Designing a nanobody against a Flavobacteriia restriction enzyme domain protein

A phenylalanine on a helix, met by both a tyrosine and a leucine of the starting nanobody, was the landmark of this site. It belonged to the target, a type I restriction enzyme R protein N-terminal domain-containing protein from Flavobacteriia.

Target sequence: MVELNLPVAPLKLSKSGEAIHVVCLLRKKKIRLTPEEWVRQHVIHFVTAFRNYPEGLIKIEHGINIHALFRRCDLVLYDRKANSRIIVECKAPNISVSGLTFDQAAHYNQHLDADYLFLTNGIEHKIFKIDRDGKQLCQLEDLPYFEEL

Starting nanobody: EVQVVESGGGLVQPGGSLRLSCAASGFDFSDPRSFVAWYRQAPGNQHERVAIINSGGSAFYRDSVKGRFTISRDNAKNTGYLQMNSLKSEDTAVYYCATMLRYSLNSPREYKYWGQGTQVTVSS

Modelled complex:
């Protein structure tokens, strides 16, 4: 397993034939472990244990179809009023998160009206705050805590 | 200056119980950015996180201790606890309390404050 730049997550792994499976921290069922899933599970643990986001306010695999420019969001983090606040995009560790993915994520957020974007491959992390018009992004050093929303 | 002191370790028979305490000074557990974590290290092994509890009271456990260990915190006393029940010989280790006022993904200067540890020995 690739060592990530994220706190170690308490994941339950199992082997089924030649495949490795992980118990998803949110869905509580076995899923196939891929490099991207490894990152996603660590992100789930990070935001819940270290940034105080309640598990019940995290939606996984939220799909948004906007022409050919969109891929589905990996995670959406909500506030207590059920507003979407943070869109998270997880990539496998060998996939760069620098450059053009930022502009694409900002355009897709206009349909969810979230305040923040969190892009990560588990090694490099980019966090952006989106202004109300969705046209300007301010890069942040850290993800906001749930209490700061 | 932040200090962390663990206590409550000792010798216990299999199936027994111990309660570890983690007394912190020099910072405020009521800060929503704080957490309490317990780590352990057996001889020849790496440190492993046993449990963590965030400021909101949500707790997360290593699979091997779920159902047997309970982490808690008392913010007014700046103290964390690990209740260890149904102890097994494989739980023998030095237990360390870690707390961190701040953890940042993009700052490698995240600081964890550790005590000297408390020995837990489970033996017949």
């Amino acid at each position: 397993m690739v060592e990530l730049n994220l706190p170690v997550a308490p994941l339950k792994l199992s082997k089924s034939g030649e495949a490795i499976h992980v118990v998803c921290l949110l869905r509580k069922k076995k899923i196939r472990l891929t490099p991207e899933e490894w990152v996603r599970q660590h992100v789930i643990h990070f935001v819940t244990a270290f940034r105080n986001y309640p598990e019940g306010l995290i939606k996984i695999e939220h799909g948004i179809n906007i022409h050919a420019l969109f891929r589905r969001c990996d995670l959406v983090l909500y506030d207590r009023k059920a507003n979407s606040r943070i869109i998270v995009e997880c990539k496998a560790p060998n996939i760069s998160v620098s450059g053009l993915t930022f502009d694409q994520a900002a355009h897709y957020n206009q349909h969810l009206d979230a305040d923040y974007l969190f892009l990560t491959n588990g090694i490099e992390h980019k966090i952006f705050k989106i202004d109300r018009d969705g046209k300007q992004l301010c890069q942040l050093e850290d993800l906001p805590y749930f209490e700061e929303l | 200056e932040v200090q962390v002191v663990e206590s409550g370790g000792g010798l216990v028979q299999p199936g027994g119980s111990l309660r570890l305490s983690c007394a912190a000074s020099g910072f405020d557990f009521s800060d929503p950015r704080s957490f309490v974590a317990w780590y352990r290290q057996a001889p020849g092994n790496q440190h492993e996180r046993v449990a963590i509890i965030n400021s909101g009271g949500s707790a997360f456990y290593r699979d091997s201790v779920k159902g047997r260990f309970t982490i808690s915190r008392d913010n007014a006393k700046n103290t964390g606890y690990l209740q260890m029940n149904s102890l097994k010989s494989e739980d023998t280790a030095v237990y360390y309390c870690a707390t961190m006022l701040r953890y940042s993904l993009n700052s490698p200067r995240e600081y964890k404050y550790w005590g000297q540890g408390t020995q837990v020995t489970v033996s017949s």

All structures and effects described here were model predictions, untested by experiment. Residues are numbered sequentially along each chain, without an antibody numbering scheme.

That phenylalanine was target F46, and its partners were Y103 and L105 in CDR3, the nanobody's third binding loop. Along the same helix, binder F60 in CDR2 lay against target H45, T48 and A49, while binder F35 in CDR1 and I52 in CDR2 met target F50. Hydrogen bonds surrounded this patch, including those from binder N54 to the backbone of target T48 and from binder N106 to that of target E141.

Design 1. The swaps N54I, F60N and Y103I together were predicted to be very harmful. The starting residues had supplied aromatic packing on the target helix and hydrogen bonds to the backbone of target T48 and R51. Without them the nanobody could not be placed reliably, though no single swap could be blamed.

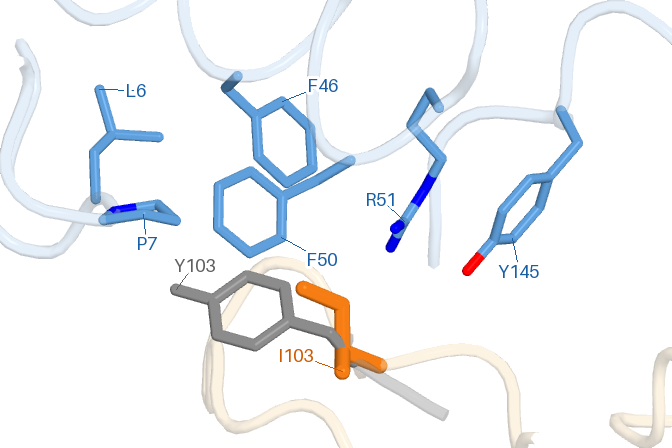
Y103I near target L6, P7, F46, F50 and R51, with the old side chain gray, the new one orange and target residues blue. In every panel, a dashed line is a polar contact in that particular model; a bond that most other predictions lack is treated as absent in the text.

Design 2. With F35W and F60Y, predicted affinity fell far below that of the start. Both swaps enlarged rings that had rested on the target helix, one against F50 and the other against H45, T48 and A49. Crowding was a possible cause, but there was no trustworthy pose to inspect.

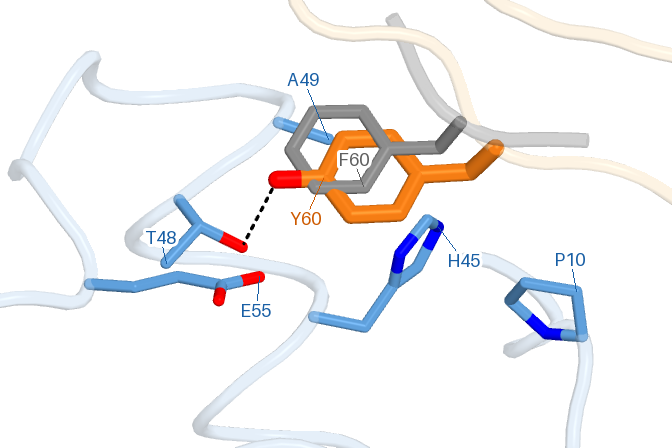
F60Y beside target P10, H45, T48, A49 and E55.

Design 3. Combining G56A, R102Y and N106S gave a better predicted binder. The new methyl group of A56 touched target N52, whereas position 102 still had no steady partner. The shorter S106 kept the hydrogen bond to the backbone of target E141 and also nestled against that residue. Elsewhere, binder N54 gained hydrogen bonds to target A49 and N52, and the backbone of binder L105 bonded to target D142, although binder P32 left target E147. This suggested a closer overall fit, and all three swaps were carried forward as the current lead.

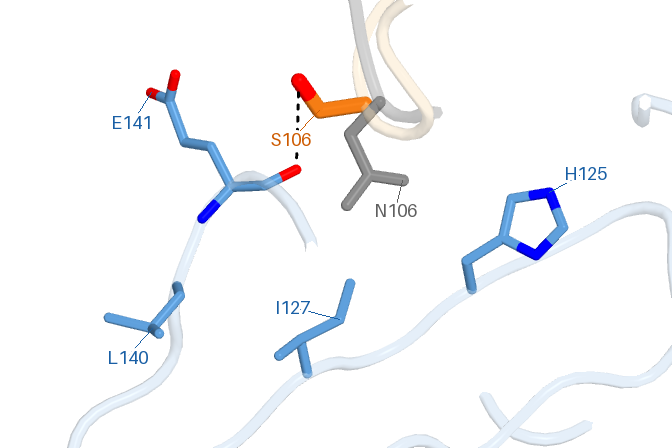
N106S with target H125, I127, L140 and E141.

Design 4. F35Y, S104R and L105T came out behind the current lead in the prediction. Y35 lost the contact with target F50, and R104 gave up serine's hydrogen bond to target D142. T105 still touched target F46 and made new hydrogen bonds along target E141 to L143, but exchanged target F118 and H125 for I127. The added polar contacts apparently did not repay what was lost.

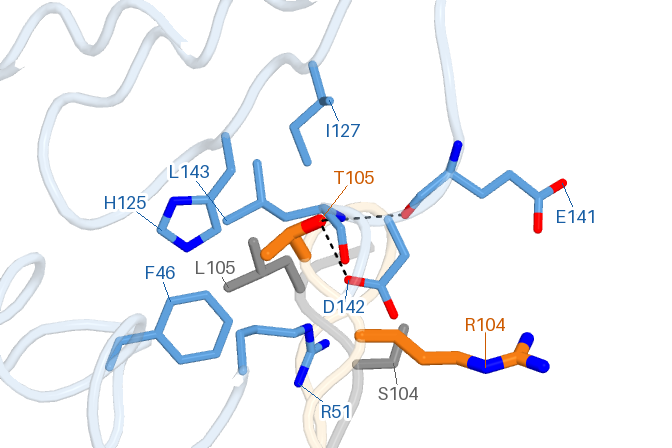
L105T and S104R among target F46, R51, H125, I127 and E141 to L143.

Design 5. F60Y alone had a strongly negative predicted effect. The tyrosine kept the packing on target H45, T48 and A49 and even added a hydrogen bond to T48. However, binder N54 lost its bond to the backbone of target A49, and binder A56 parted from target N52. Making room for the hydroxyl may have displaced the rest of CDR2, a reminder to look beyond a new hydrogen bond at its neighbours.

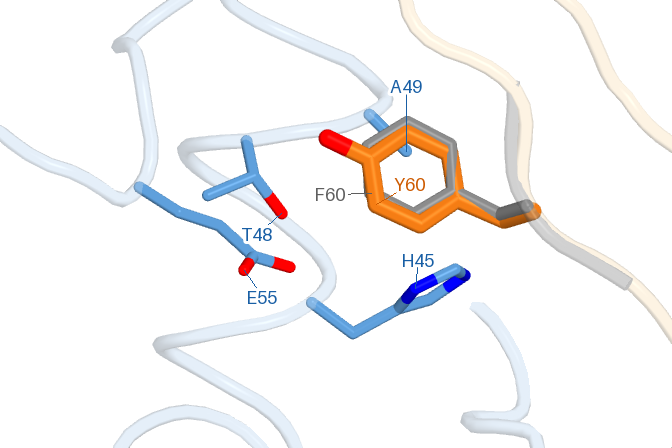
F60Y against target H45, T48, A49 and E55.

Design 6. After N54L and A56Q, predicted affinity fell steeply. In the current lead, N54 hydrogen-bonded to target N52 and the backbone of target T48 and A49, with little A56 also beside N52. Leucine has no polar group for such bonds, and glutamine needs more room than alanine. Either might have explained why no dependable complex emerged.

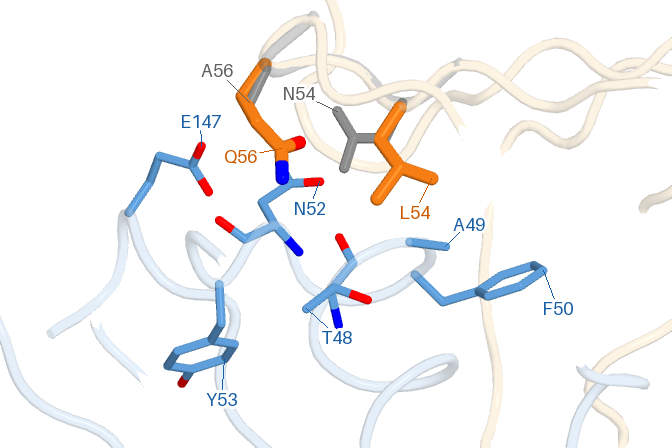
N54L and A56Q laid onto the earlier design's pose, near target T48, A49, F50 and N52.

Design 7. The single swap Y61I made a much poorer predicted binder, with no settled position on the target. Y61 had only grazed target P10, so its contacts did not explain the loss. The ring may instead have supported the nanobody's own structure next to F60.

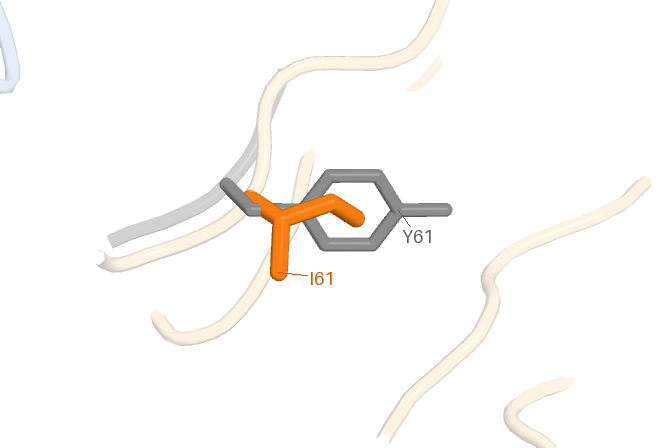
Y61I, with no target residue close enough to be drawn.

Design 8. F35I, F60V and Y61H came out far behind in the prediction. Smaller, branched side chains replaced the rings that had covered target F50 and the H45, T48 and A49 patch, and the tyrosine near target P10 went too. Poorer coverage of the helix was plausible, but the pose was too uncertain to tell.

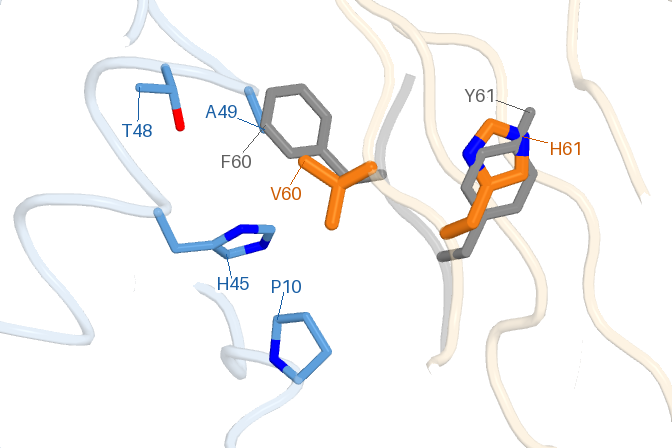
F60V and Y61H near target P10, H45, T48 and A49.

Design 9. For N54M, Y103F and S106R, the predicted effect was strongly negative, and no reliable binding mode was found. Methionine removed the amide that had bonded to the end of the target helix. Phenylalanine lacked the hydroxyl with which Y103 presumably reached the backbone of target N5 and L6, and arginine put a long chain where serine had fitted against target E141. Their separate costs were unknown.

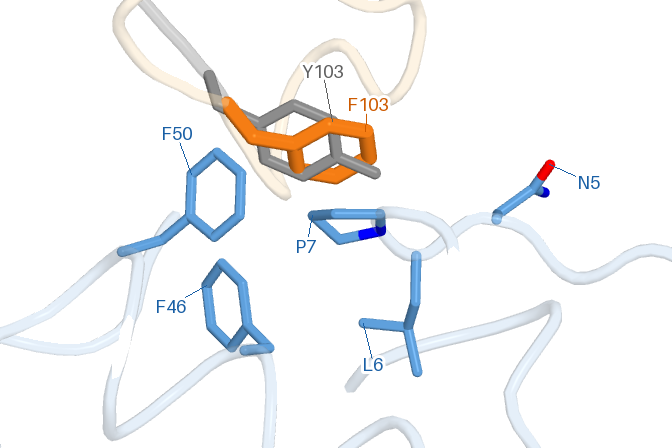
Y103F among target N5, L6, P7, F46 and F50.

Design 10. F60Y, joined by the reversions A56G and Y102R, was predicted to be very harmful. G56 lost touch with target N52, and R102 merely brushed target Y145. As in design 5, Y60 bonded to target T48 while binder N54 let go of target A49, pointing again to the hydroxyl. Binder D63 gained a salt bridge with target K12, but binder K66 brought a like charge close to that same lysine.

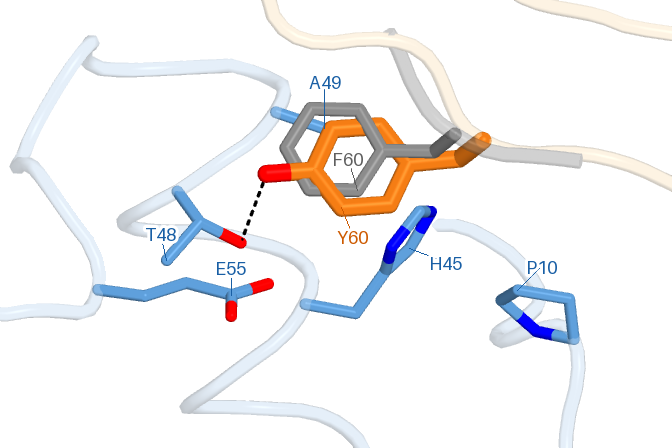
F60Y with target P10, H45, T48, A49 and E55 around it.

Design 11. Predicted affinity fell sharply with N54Y alone, and the nanobody had no convincing placement. Asparagine had bonded to target N52 and the backbone of target T48 and A49. Backbone carbonyls at the end of a helix often lack partners, and a short amide probably served them in a way that tyrosine, like the earlier nonpolar replacements, could not.

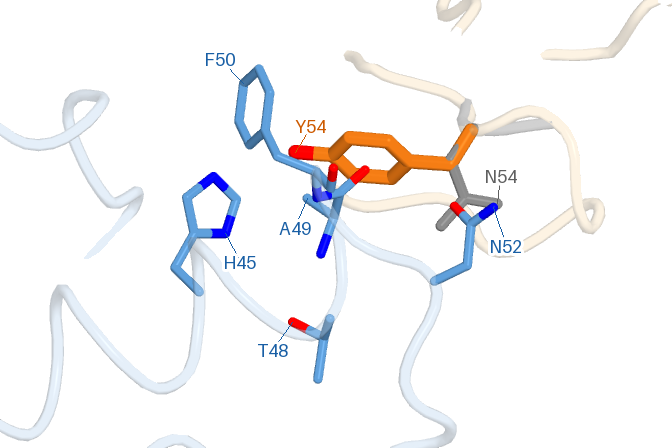
N54Y laid onto the earlier design's pose, beside target H45, T48, A49, F50 and N52.

Design 12. Pairing P32A with L105H produced a far poorer predicted binder. A32 made a backbone hydrogen bond to target N52, and H105 bonded to target E141. Gone, however, were leucine's packing on target F46, F118, H125 and D142 and its backbone bond to D142, while binder Y103 slipped off target L6. Withdrawing a hydrophobic side chain from that largely aromatic patch seemed the likelier cause, although neither swap was tried alone.

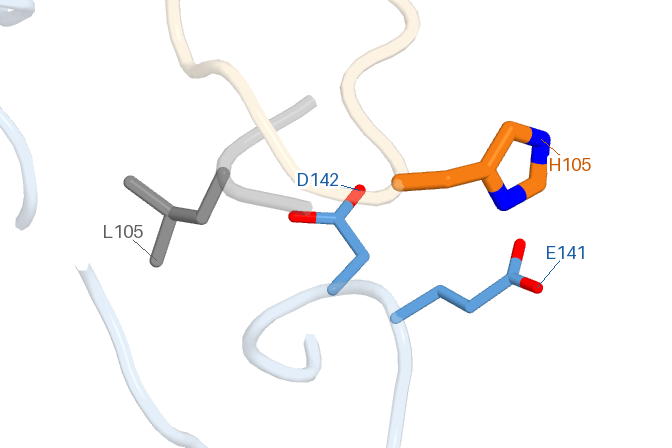
L105H near target E141 and D142, with the old binder laid onto the new pose.

Design 13. By itself, S104R was predicted to be harmless, about level with the current lead, and it was not kept. Arginine lost the hydrogen bond to target D142 and only skimmed target R51 and D142, while binder N54 settled against target N52. The serine's bond thus looked dispensable, which suggested that F35Y, L105T or both lay behind the loss in design 4.

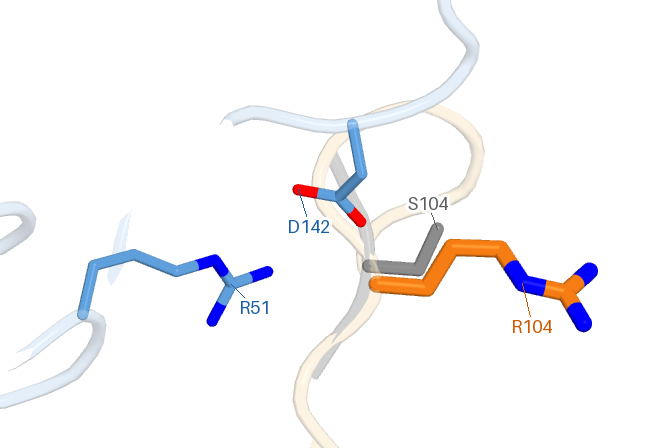
S104R beside target R51 and D142.

Design 14. With F60L and Y103R, the design came out far behind in the prediction and lacked a credible pose. F60 had lain on the target helix, and Y103 against target L6, P7 and F46. Leucine offered no flat ring, and arginine brought charge to a nonpolar surface, so both could have contributed.

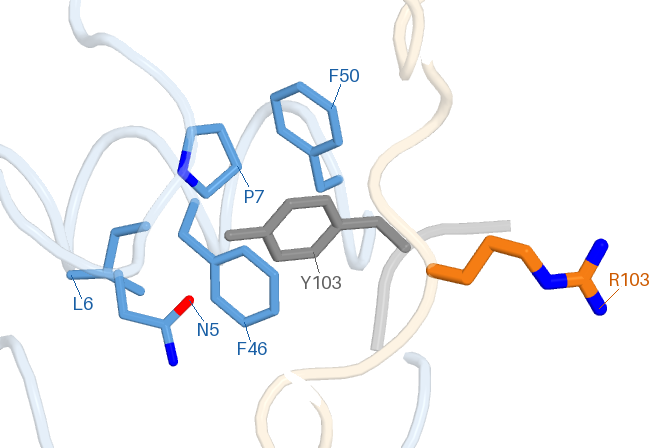
Y103R among target N5, L6, P7, F46 and F50.

Design 15. Predicted affinity rose with P32R and A59G. Proline had hardly reached the target, but R32 stretched along target Y145, E147 and E148 and formed a salt bridge with E148. Position 59 had no steady contact before or after, and binder N54 lost its bond to target A49. A positive charge facing the target's acidic C-terminal end offered a natural explanation, though a contribution from glycine could not be excluded. Both swaps joined the current lead.

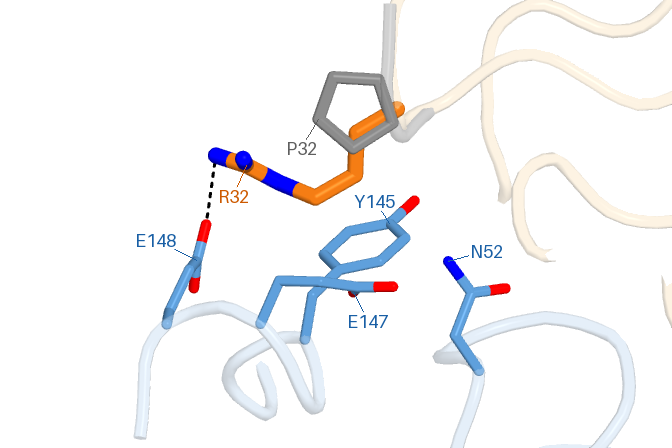
P32R with target N52, Y145, E147 and E148.

Design 16. Y103L had a negative predicted effect. The backbone hydrogen bond to target R51 survived, but the bonds to target N5 and L6 vanished, as did packing on target L6, P7, F46 and F50. Binder Y102 moved onto target P7 and F46, and binder N54 regained target A49, evidently without making up the difference. Binder R49 also lost its bonds to target V8 and H45, and binder R32 left target E147, hinting that Y103 had helped orient the whole nanobody.

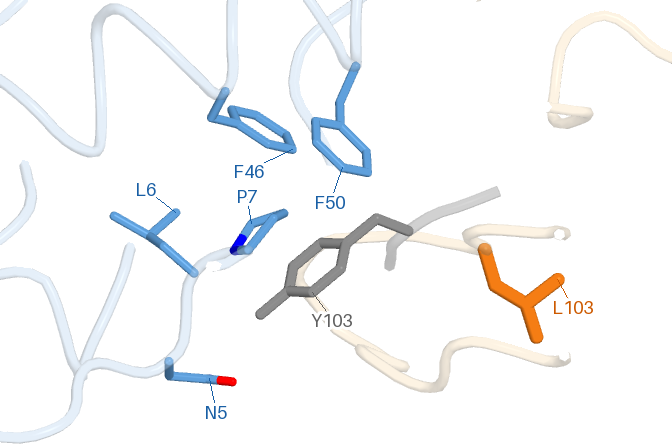
Y103L near target N5, L6, P7, F46 and F50.

Design 17. F35M was predicted to be helpful and was kept. Methionine rested on target F50 just as phenylalanine had, while binder N54 recovered its bond to the backbone of target A49 and binder Y103 gained packing on target N5. A flexible, unbranched side chain may have preserved the nonpolar contact while letting nearby loops settle.

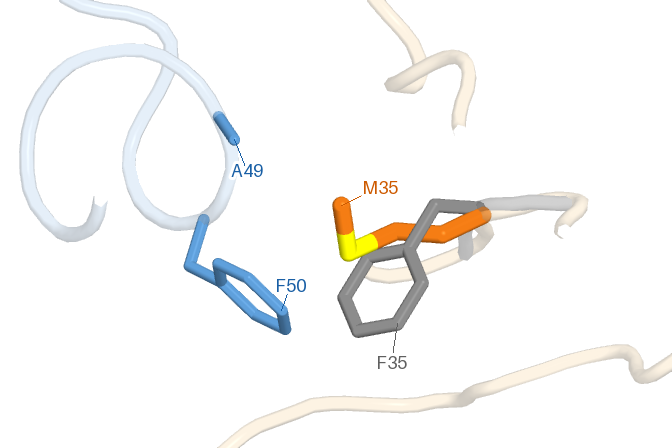
F35M beside target A49 and F50.

Design 17 was the best overall and a far better predicted binder than the start, with a confidently modelled interface. It carried P32R, F35M, G56A, A59G, R102Y and N106S.

Final nanobody: EVQVVESGGGLVQPGGSLRLSCAASGFDFSDRRSMVAWYRQAPGNQHERVAIINSAGSGFYRDSVKGRFTISRDNAKNTGYLQMNSLKSEDTAVYYCATMLYYSLSSPREYKYWGQGTQVTVSS

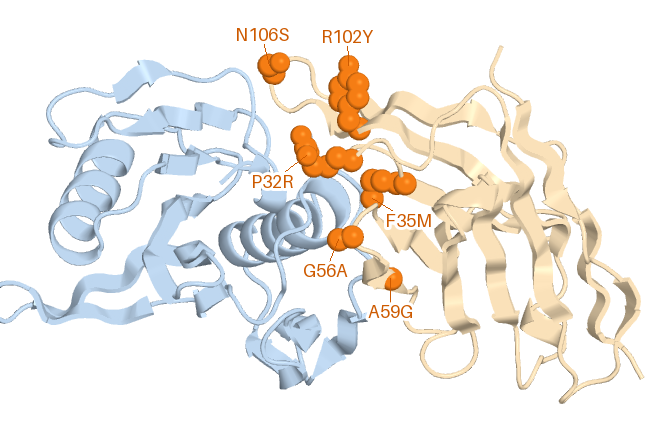
The whole final complex, with the target pale blue, the binder pale orange and side chains that differ from the start as orange spheres.

Taken together, the predictions favored a binder that covered the target's nonpolar surface around F46 and F50 and hydrogen-bonded to the backbone nearby. That meant phenylalanine at binder position 60, on the helix; tyrosine at 103, combining ring packing with bonds to the target's N-terminal loop; and asparagine at 54, at the helix end. Leucine at 105 appeared to suit target F46, F118 and H125, although it was only replaced alongside other swaps. At binder position 35, methionine was preferred to phenylalanine.

Around the edge, the predictions favored arginine at binder position 32, facing the target's glutamates, and small residues at 56 and 106, each as part of a combination. Position 104 tolerated either serine or arginine. The changes to avoid were a hydroxyl on binder F60, a bulky or nonpolar residue at 54, and loss of the ring at 103 or at 61, despite the latter's slight contact. New hydrogen bonds did not improve predicted binding when they came at the expense of the central packing or the fit of CDR2.